Engineer: The target is a bacterial Dabb family protein.

Target sequence: MFRHCVMFKWADDASDEAKAAVAAGLDELAKMDCVGSFKHGADAGLRDDNYDYVAVADFDSIAAYRTYATDPGHLEMIANVIRPAISSRVAVQYHYDG

Starting binder sequence: SDERLTQAYRATMYTLLAITRSLYRERRAVKQAIERRGTEALYRKRAELTFTIDTLNDIQEALFERYGYLVSPDEYGSGV

Backbone model:
Amino acid sequence: MFRHCVMFKWADDASDEAKAAVAAGLDELAKMDCVGSFKHGADAGLRDDNYDYVAVADFDSIAAYRTYATDPGHLEMIANVIRPAISSRVAVQYHYDG
Amino acid sequence: SDERLTQAYRATMYTLLAITRSLYRERRAVKQAIERRGTEALYRKRAELTFTIDTLNDIQEALFERYGYLVSPDEYGSGV
């Protein structure tokens, strides 16, 4: 099993509509057949230095992740929806026993 | 040479990714059809697609383990 974790901060000028579009886009990516579990959500606000949003996607293998990561629809959503709405992105990817 | 090997590796991985993406789309359609009404033909098709997908994924992982050093990690994974 392979887990892909991404956290990001919203751009200063990201509207509520832009943030909602990111969440909706992630819901669409979660429908891909190569994706297993897919969870995302806003930070709870307990610390000022937290990132703003997280997406956690599970795959049966790194190859399944690469199908997801290279998907034309995913790349289009990143370019048109996510990239304009965020200022920072960090990620951790690791194997786990499912 | 390493250049020729790298080019062959890139072309191979690109092709395998394109094939597996098509198979994933087909299996999604089969899964949706099963949700409406499962049949033995649909269950068999899902099993065949799953076996092929798993085999091609195993091949991709083996090729990456052996030849992945030839390319930047960013060439095959950028996104959320």
């Amino acid at each position: 099993m392979f887990r892909h974790c991404v956290m990001f901060k919203w751009a200063d000028d990201a509207s509520d509509e832009a943030k909602a579009a990111v969440a909706a886009g992630l819901d669409e990516l979660a429908k891909m057949d190569c994706v297993g579990s897919f969870k995302h959500g806003a930070d709870a606000g307990l610390r000022d230095d937290n990132y703003d949003y997280v997406a956690v996607a599970d795959f049966d293998s790194i190859a399944a992740y690469r199908t997801y990561a290279t998907d034309p629809g995913h790349l289009e959503m990143i370019a048109n929806v996510i990239r304009p709405a965020i200022s920072s992105r960090v990620a951790v990817q690791y194997h786990y026993d499912g | 040479s390493d250049e020729r090997l790298t080019q062959a590796y890139r072309a191979t991985m690109y092709t395998l990714l394109a094939i597996t993406r098509s198979l994933y789309r087909e299996r999604r359609a089969v899964k949706q059809a099963i949700e409406r009404r499962g049949t033995e033909a649909l269950y068999r098709k899902r099993a065949e697609l799953t076996f092929t997908i798993d085999t091609l994924n195993d091949i991709q992982e083996a090729l990456f383990e052996r030849y992945g050093y030839l390319v930047s990690p960013d060439e095959y994974g950028s996104g959320v």

Analyst: All structures and outcomes here are predicted by computation rather than measured.

Engineer: The first step changes the binder's arginine 21 to glutamate, in helix 1. How does it fare?

Analyst: It ranks far worse. Arg21 forms a salt bridge with target Asp71, hydrogen-bonds to Thr70 and rests against Pro72. The variant cannot be placed with confidence, so its contacts are unknown, but an acid facing Asp71 would plausibly be repelled. The starting design remains the parent, the best so far, on which the next step builds.

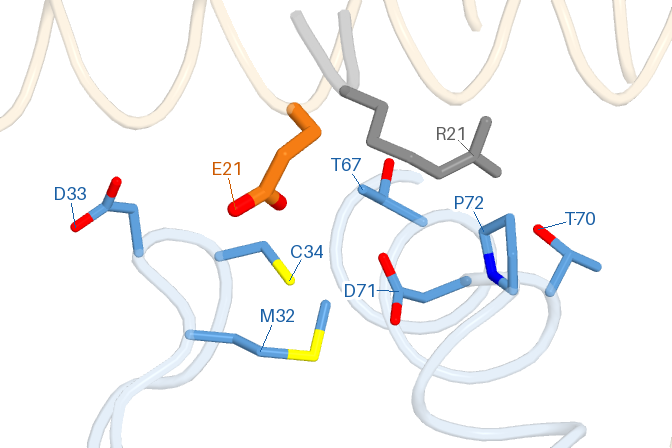
Arginine 21 to glutamate, with the old side chain gray, the new one orange, and target residues including Thr70, Asp71 and Pro72 blue. Here and below, any dashes link polar atoms that lie close in one sampled model; the text counts only contacts that most of the models share.

Engineer: What about arginine 28 to leucine, further along helix 1?

Analyst: The modelled interface improves, and this becomes the parent. Arg28 lies against target Lys31 and Asp33, whereas leucine touches only Asp33. Removing a positive charge near that lysine may help, even though binder Arg21 loses its hydrogen bond to the backbone of target Thr70.

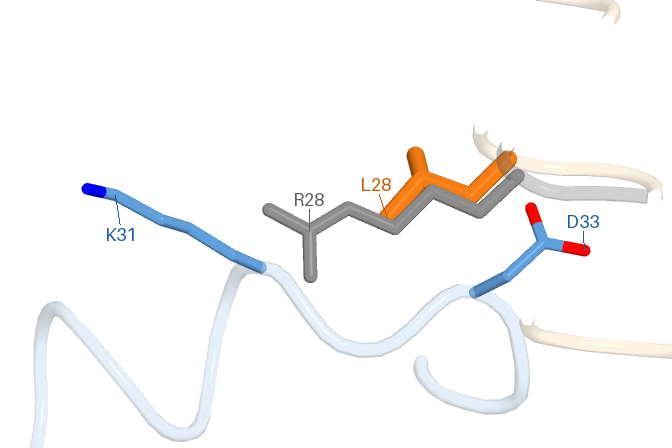
Arginine 28 to leucine, beside target Lys31 and Asp33.

Engineer: And tyrosine 24 to phenylalanine, in the same helix?

Analyst: That comes out far behind in the prediction. Tyr24 nestles against target Asp33, Cys34 and Thr67, and with phenylalanine no reliable binding arrangement emerges. Only the hydroxyl is removed, which suggests it matters, though the parent's contacts show no hydrogen bond to explain why.

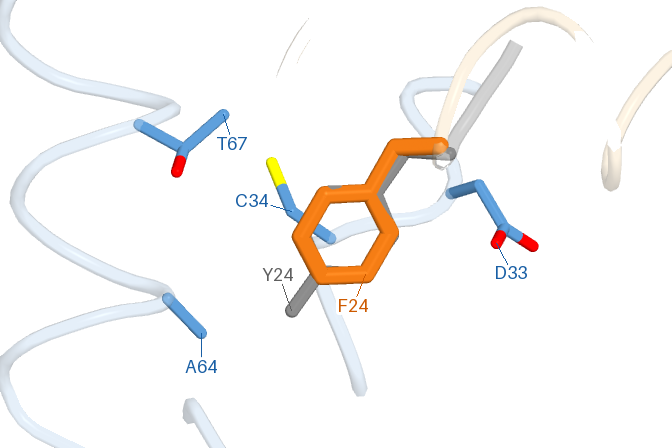
Tyrosine 24 to phenylalanine, among target Asp33, Cys34 and Thr67.

Engineer: In helix 2, what does glutamate 61 to arginine do?

Analyst: The modelled interface deteriorates sharply. In the parent, Glu61 sits against target Ile62 and Ala63 and hydrogen-bonds to their backbone, while arginine only grazes target Ser61. A carboxylate can accept bonds from the exposed amides at the start of a helix, a role arginine presumably cannot fill.

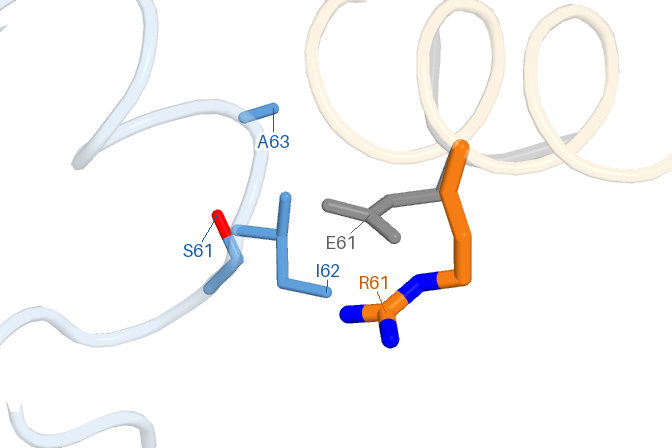
Glutamate 61 to arginine, near target Ser61, Ile62 and Ala63.

Engineer: Back in the binder's helix 1, how about lysine 31 to tyrosine?

Analyst: It ranks far worse, so lysine stays. A salt bridge to target Asp33 gives way to simple packing, and that lost charge pairing is a likely cause. Binder Glu61 also gains a salt bridge to target Arg66 but loses its bond to the Ile62 backbone.

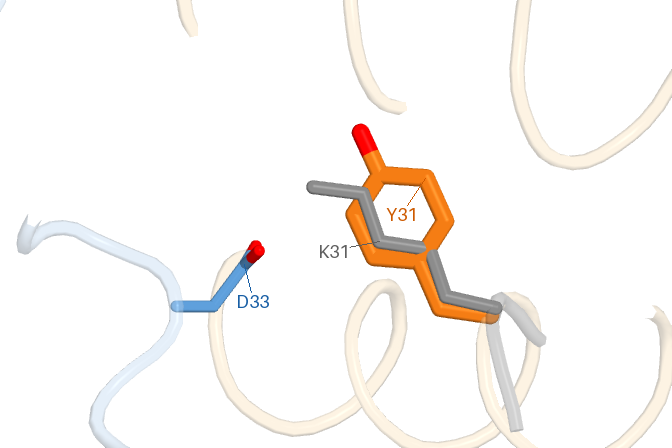
Lysine 31 to tyrosine, beside target Asp33.

Engineer: The next step pairs two substitutions in helix 2, glutamine 60 to isoleucine and phenylalanine 64 to glutamate. What happens?

Analyst: Together they come out ahead in the prediction, and both carry forward. Position 60 touches target Ala63 either way, while position 64 trades packing against target Arg66 for a salt bridge with it. Elsewhere, binder Arg21 regains its bond to the target's Thr70 backbone, and binder Tyr76 now meets that threonine. Binder Glu61 gains a hydrogen bond to target Ser61 but stops packing against Ile62. The new charge pair is an appealing explanation, but neither substitution appears alone, so the credit cannot be divided.

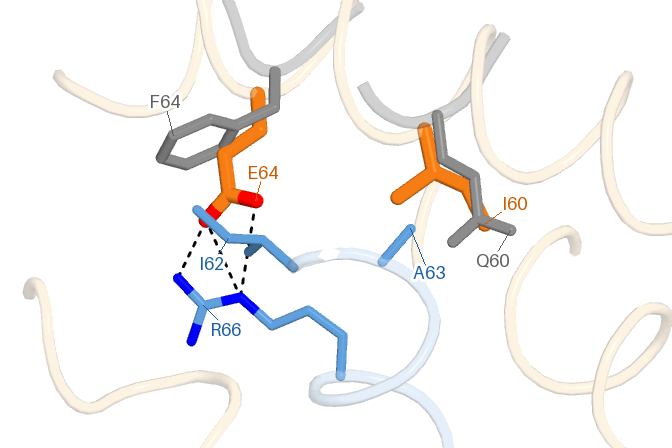
Glutamine 60 to isoleucine and phenylalanine 64 to glutamate, with target Ile62, Ala63 and Arg66.

Engineer: What of tyrosine 76 to tryptophan, in the binder's tail loop?

Analyst: It ranks better and becomes the parent. Tyr76 contacts target Arg66 and Thr70, with a backbone hydrogen bond to Arg66. Tryptophan keeps only the packing against Arg66. Its broader ring may suit arginine's flat, charged end, but the contacts alone do not explain the gain.

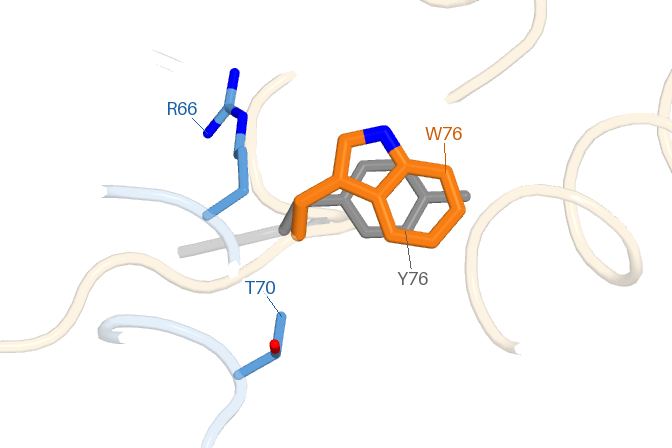
Tyrosine 76 to tryptophan, with target Arg66 and Thr70.

Engineer: How does leucine 17 to valine fare, in helix 1?

Analyst: It falls far behind in the prediction. Leu17 leans on target Arg66, whereas valine only brushes Thr67 and Thr70, and binder Val80 loses contact with target Phe8. Valine is probably too short to reach the arginine.

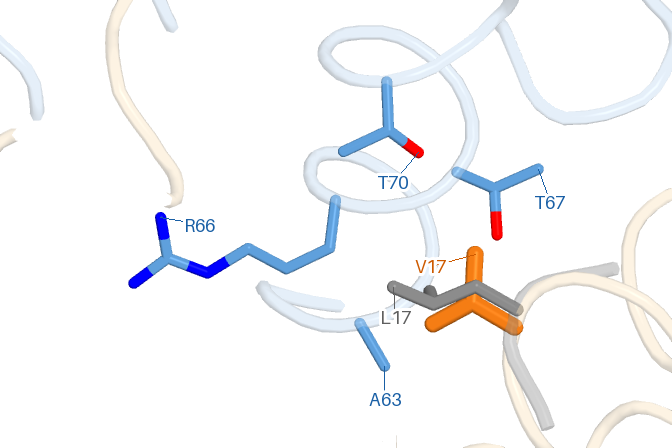
Leucine 17 to valine, near target Arg66, Thr67 and Thr70.

Engineer: And valine 80 to tyrosine, at the tip of the tail?

Analyst: The ranking is about the same, and the parent stays. Val80 sits against target Phe8, Ile78 and Ile82, and its backbone bonds to Tyr68 and His74. Tyrosine keeps that hydrophobic packing, adds contact with target Arg89, and bonds through its backbone to His4 instead. The patch seems to accept a ring without rewarding it.

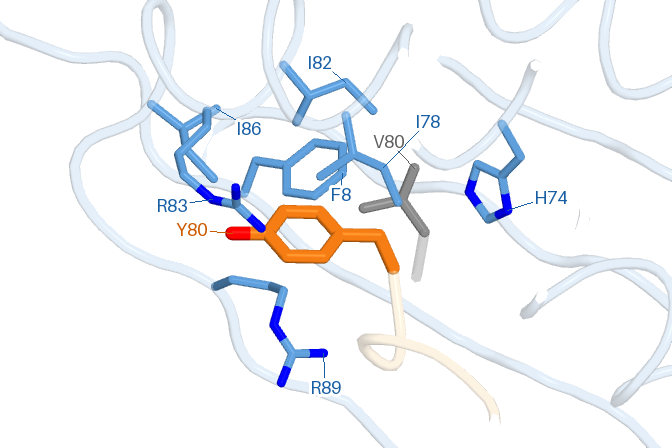
Valine 80 to tyrosine, among target Phe8, Ile78, Ile82 and Arg89.

Engineer: What does leucine 17 to threonine give?

Analyst: A far worse ranking. Threonine only skims target Arg66, Thr67 and Thr70, and binder Thr20 loses its hydrogen bond to Thr67. Short and branched like valine, it apparently cannot replace leucine's packing against the arginine.

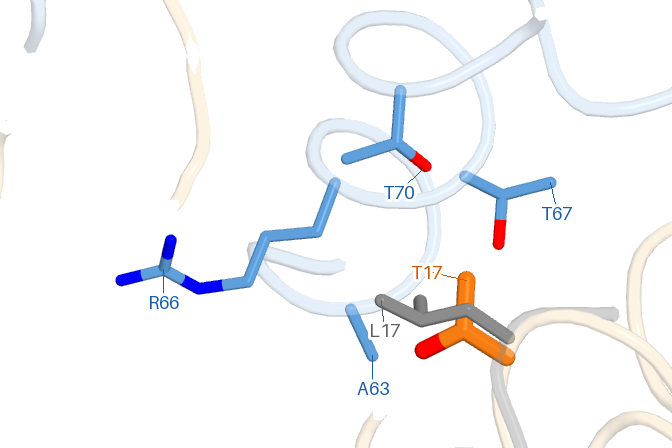
Leucine 17 to threonine, near target Arg66, Thr67 and Thr70.

Engineer: And leucine 17 to glutamine?

Analyst: The modelled interface deteriorates greatly. Glutamine hardly meets target Arg66, and the bond from binder Thr20 to target Thr67 again disappears. Length alone thus seems insufficient, and leucine's shape and nonpolar surface probably both count.

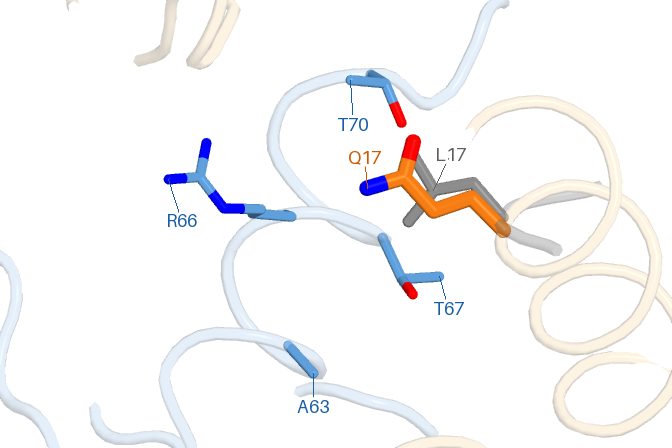
Leucine 17 to glutamine, with target Ala63, Arg66 and Thr67.

Engineer: In helix 2, what follows from glutamate 64 to arginine?

Analyst: It ranks far worse, so glutamate is retained. The new arginine touches target Arg66, but puts like charges together where there was a salt bridge. Binder Thr20 loses its bond to target Thr67, and binder Glu61 loses those to target Ser61 and the Ile62 backbone. Repulsion may be unsettling the surrounding interface.

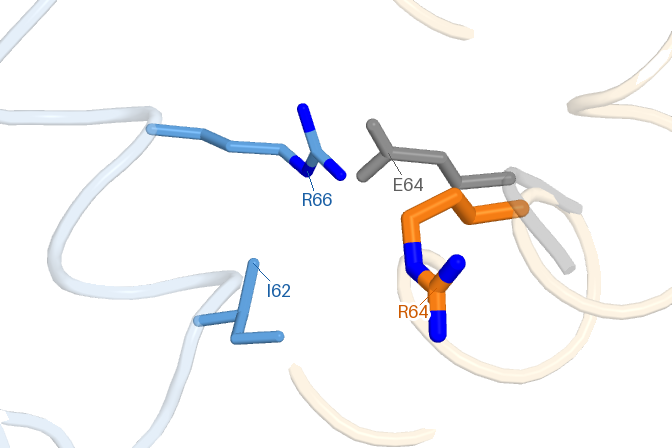
Glutamate 64 to arginine, beside target Ile62 and Arg66.

Engineer: How about serine 72 to proline, in the binder's loop?

Analyst: The prediction is essentially unchanged, and serine stays. Neither residue keeps a consistent contact with the target, and the loop appears to tolerate proline's stiffness.

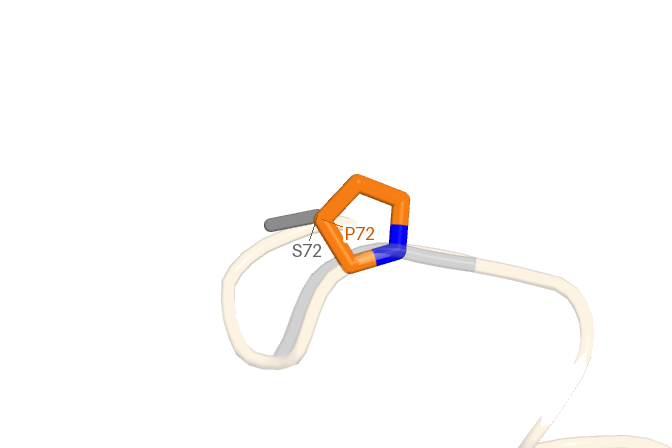
Serine 72 to proline, with no target residue close enough to draw.

Engineer: What about valine 80 to alanine?

Analyst: It comes out roughly level, leaving the parent in place. Alanine gives up target Phe8 and Ile82 and rests against His74 and Ile78. Its backbone keeps the bonds to target Tyr68 and His74 and adds His4, while the backbone of binder Ser78 gains a bond to target Tyr65. These bonds may offset the lost packing.

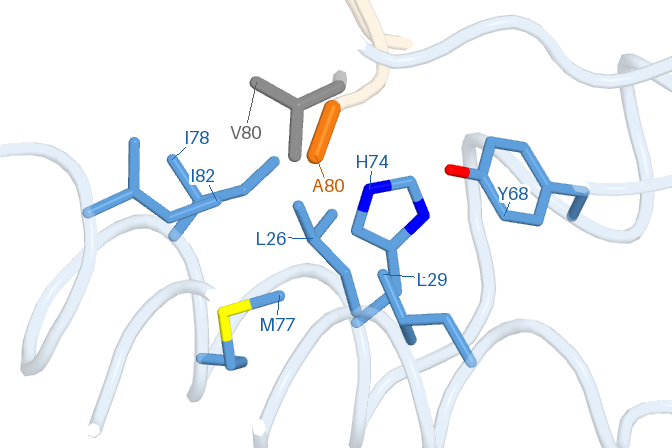
Valine 80 to alanine, among target Tyr68, His74, Ile78 and Ile82.

Engineer: Returning to helix 1, what does arginine 21 to serine do?

Analyst: The ranking hardly moves, and arginine stays. In this parent, Arg21 simply lies against target Thr67, Asp71 and Pro72, without its earlier salt bridge. Serine makes only faint contact with Thr67 and Asp71. Arginine therefore looks dispensable, and glutamate's earlier setback more likely reflects its negative charge, although the parents differ.

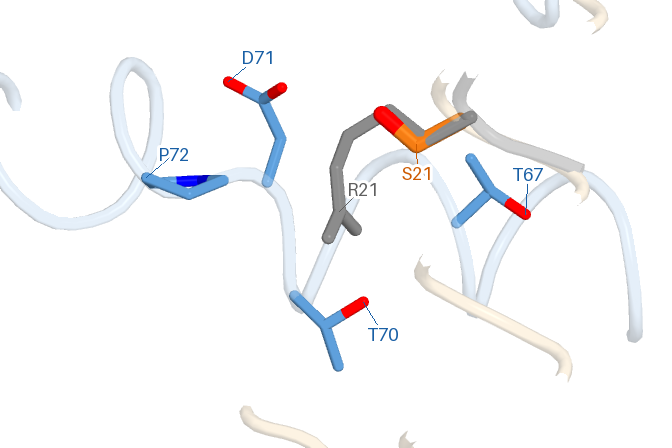
Arginine 21 to serine, near target Thr67, Asp71 and Pro72.

Engineer: And valine 80 to lysine?

Analyst: That ranks worse. Of valine's hydrophobic partners, lysine keeps only target Ile78, and its charge lands near target Arg83. Its backbone bonds to target Arg89 instead of Tyr68 and His74, and binder Thr20 loses its bond to target Thr67. Since tyrosine and alanine are both tolerated, charge is a likelier problem than size.

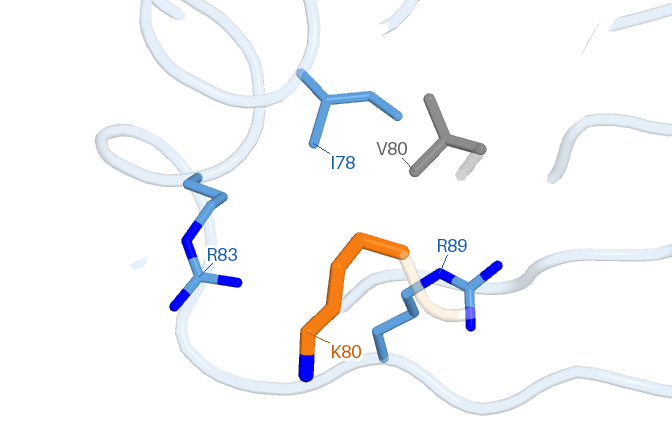
Valine 80 to lysine, with the old binder laid onto the new pose beside target Ile78, Arg83 and Arg89.

Engineer: How does asparagine 57 to histidine fare, in helix 2?

Analyst: It comes out far behind in the prediction. Asn57 touches target Ala63, and histidine keeps that contact while adding Ala64 and a hydrogen bond to Ser61. However, binder Thr20 loses its bond to target Thr67, and binder Arg27 no longer packs against target Asp33. The bulkier ring may gain local contacts at the expense of helix 1's fit.

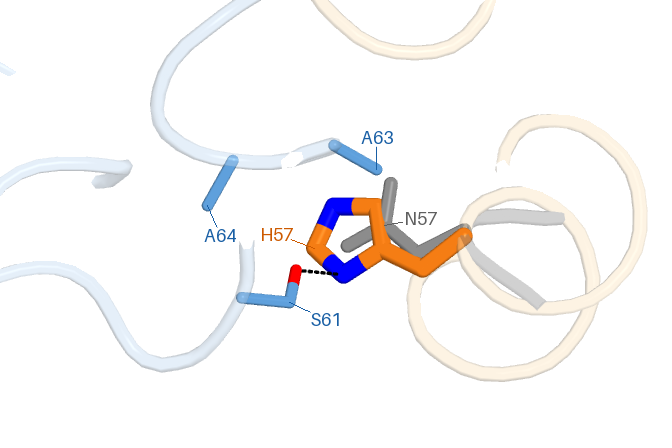
Asparagine 57 to histidine, with target Ser61, Ala63 and Ala64.

Engineer: Which design is best overall?

Analyst: The one combining arginine 28 to leucine, glutamine 60 to isoleucine, phenylalanine 64 to glutamate and tyrosine 76 to tryptophan. It ranks far better than the start, and its interface is predicted with confidence.

Its sequence: SDERLTQAYRATMYTLLAITRSLYRERLAVKQAIERRGTEALYRKRAELTFTIDTLNDIIEALEERYGYLVSPDEWGSGV

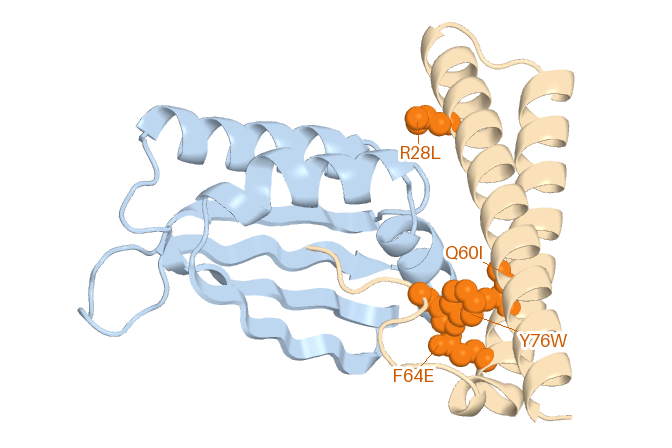
The whole final complex, with the target pale blue, the binder pale orange, and side chains that differ from the start as orange spheres.

Engineer: So what does this target want from a binder?

Analyst: The predictions favor surrounding target Arg66 with the binder's Leu17, an acid at 64 and a tryptophan at 76. Around target Asp33, they favor binder Tyr24 with its hydroxyl, a positive Lys31, and leucine over arginine at 28. Binder Glu61 suits the backbone of target Ile62 and Ala63, with a compact asparagine nearby at 57. Binder Thr20's bond to target Thr67 seems worth preserving, since many lower-ranked variants lose it.

There is more latitude at binder positions 21, 72 and 80, where the uncharged replacements tried make little difference. The predictions disfavor shorter or polar side chains at 17, an acid at 21, histidine at 57, and positive charge at 61, 64 or 80.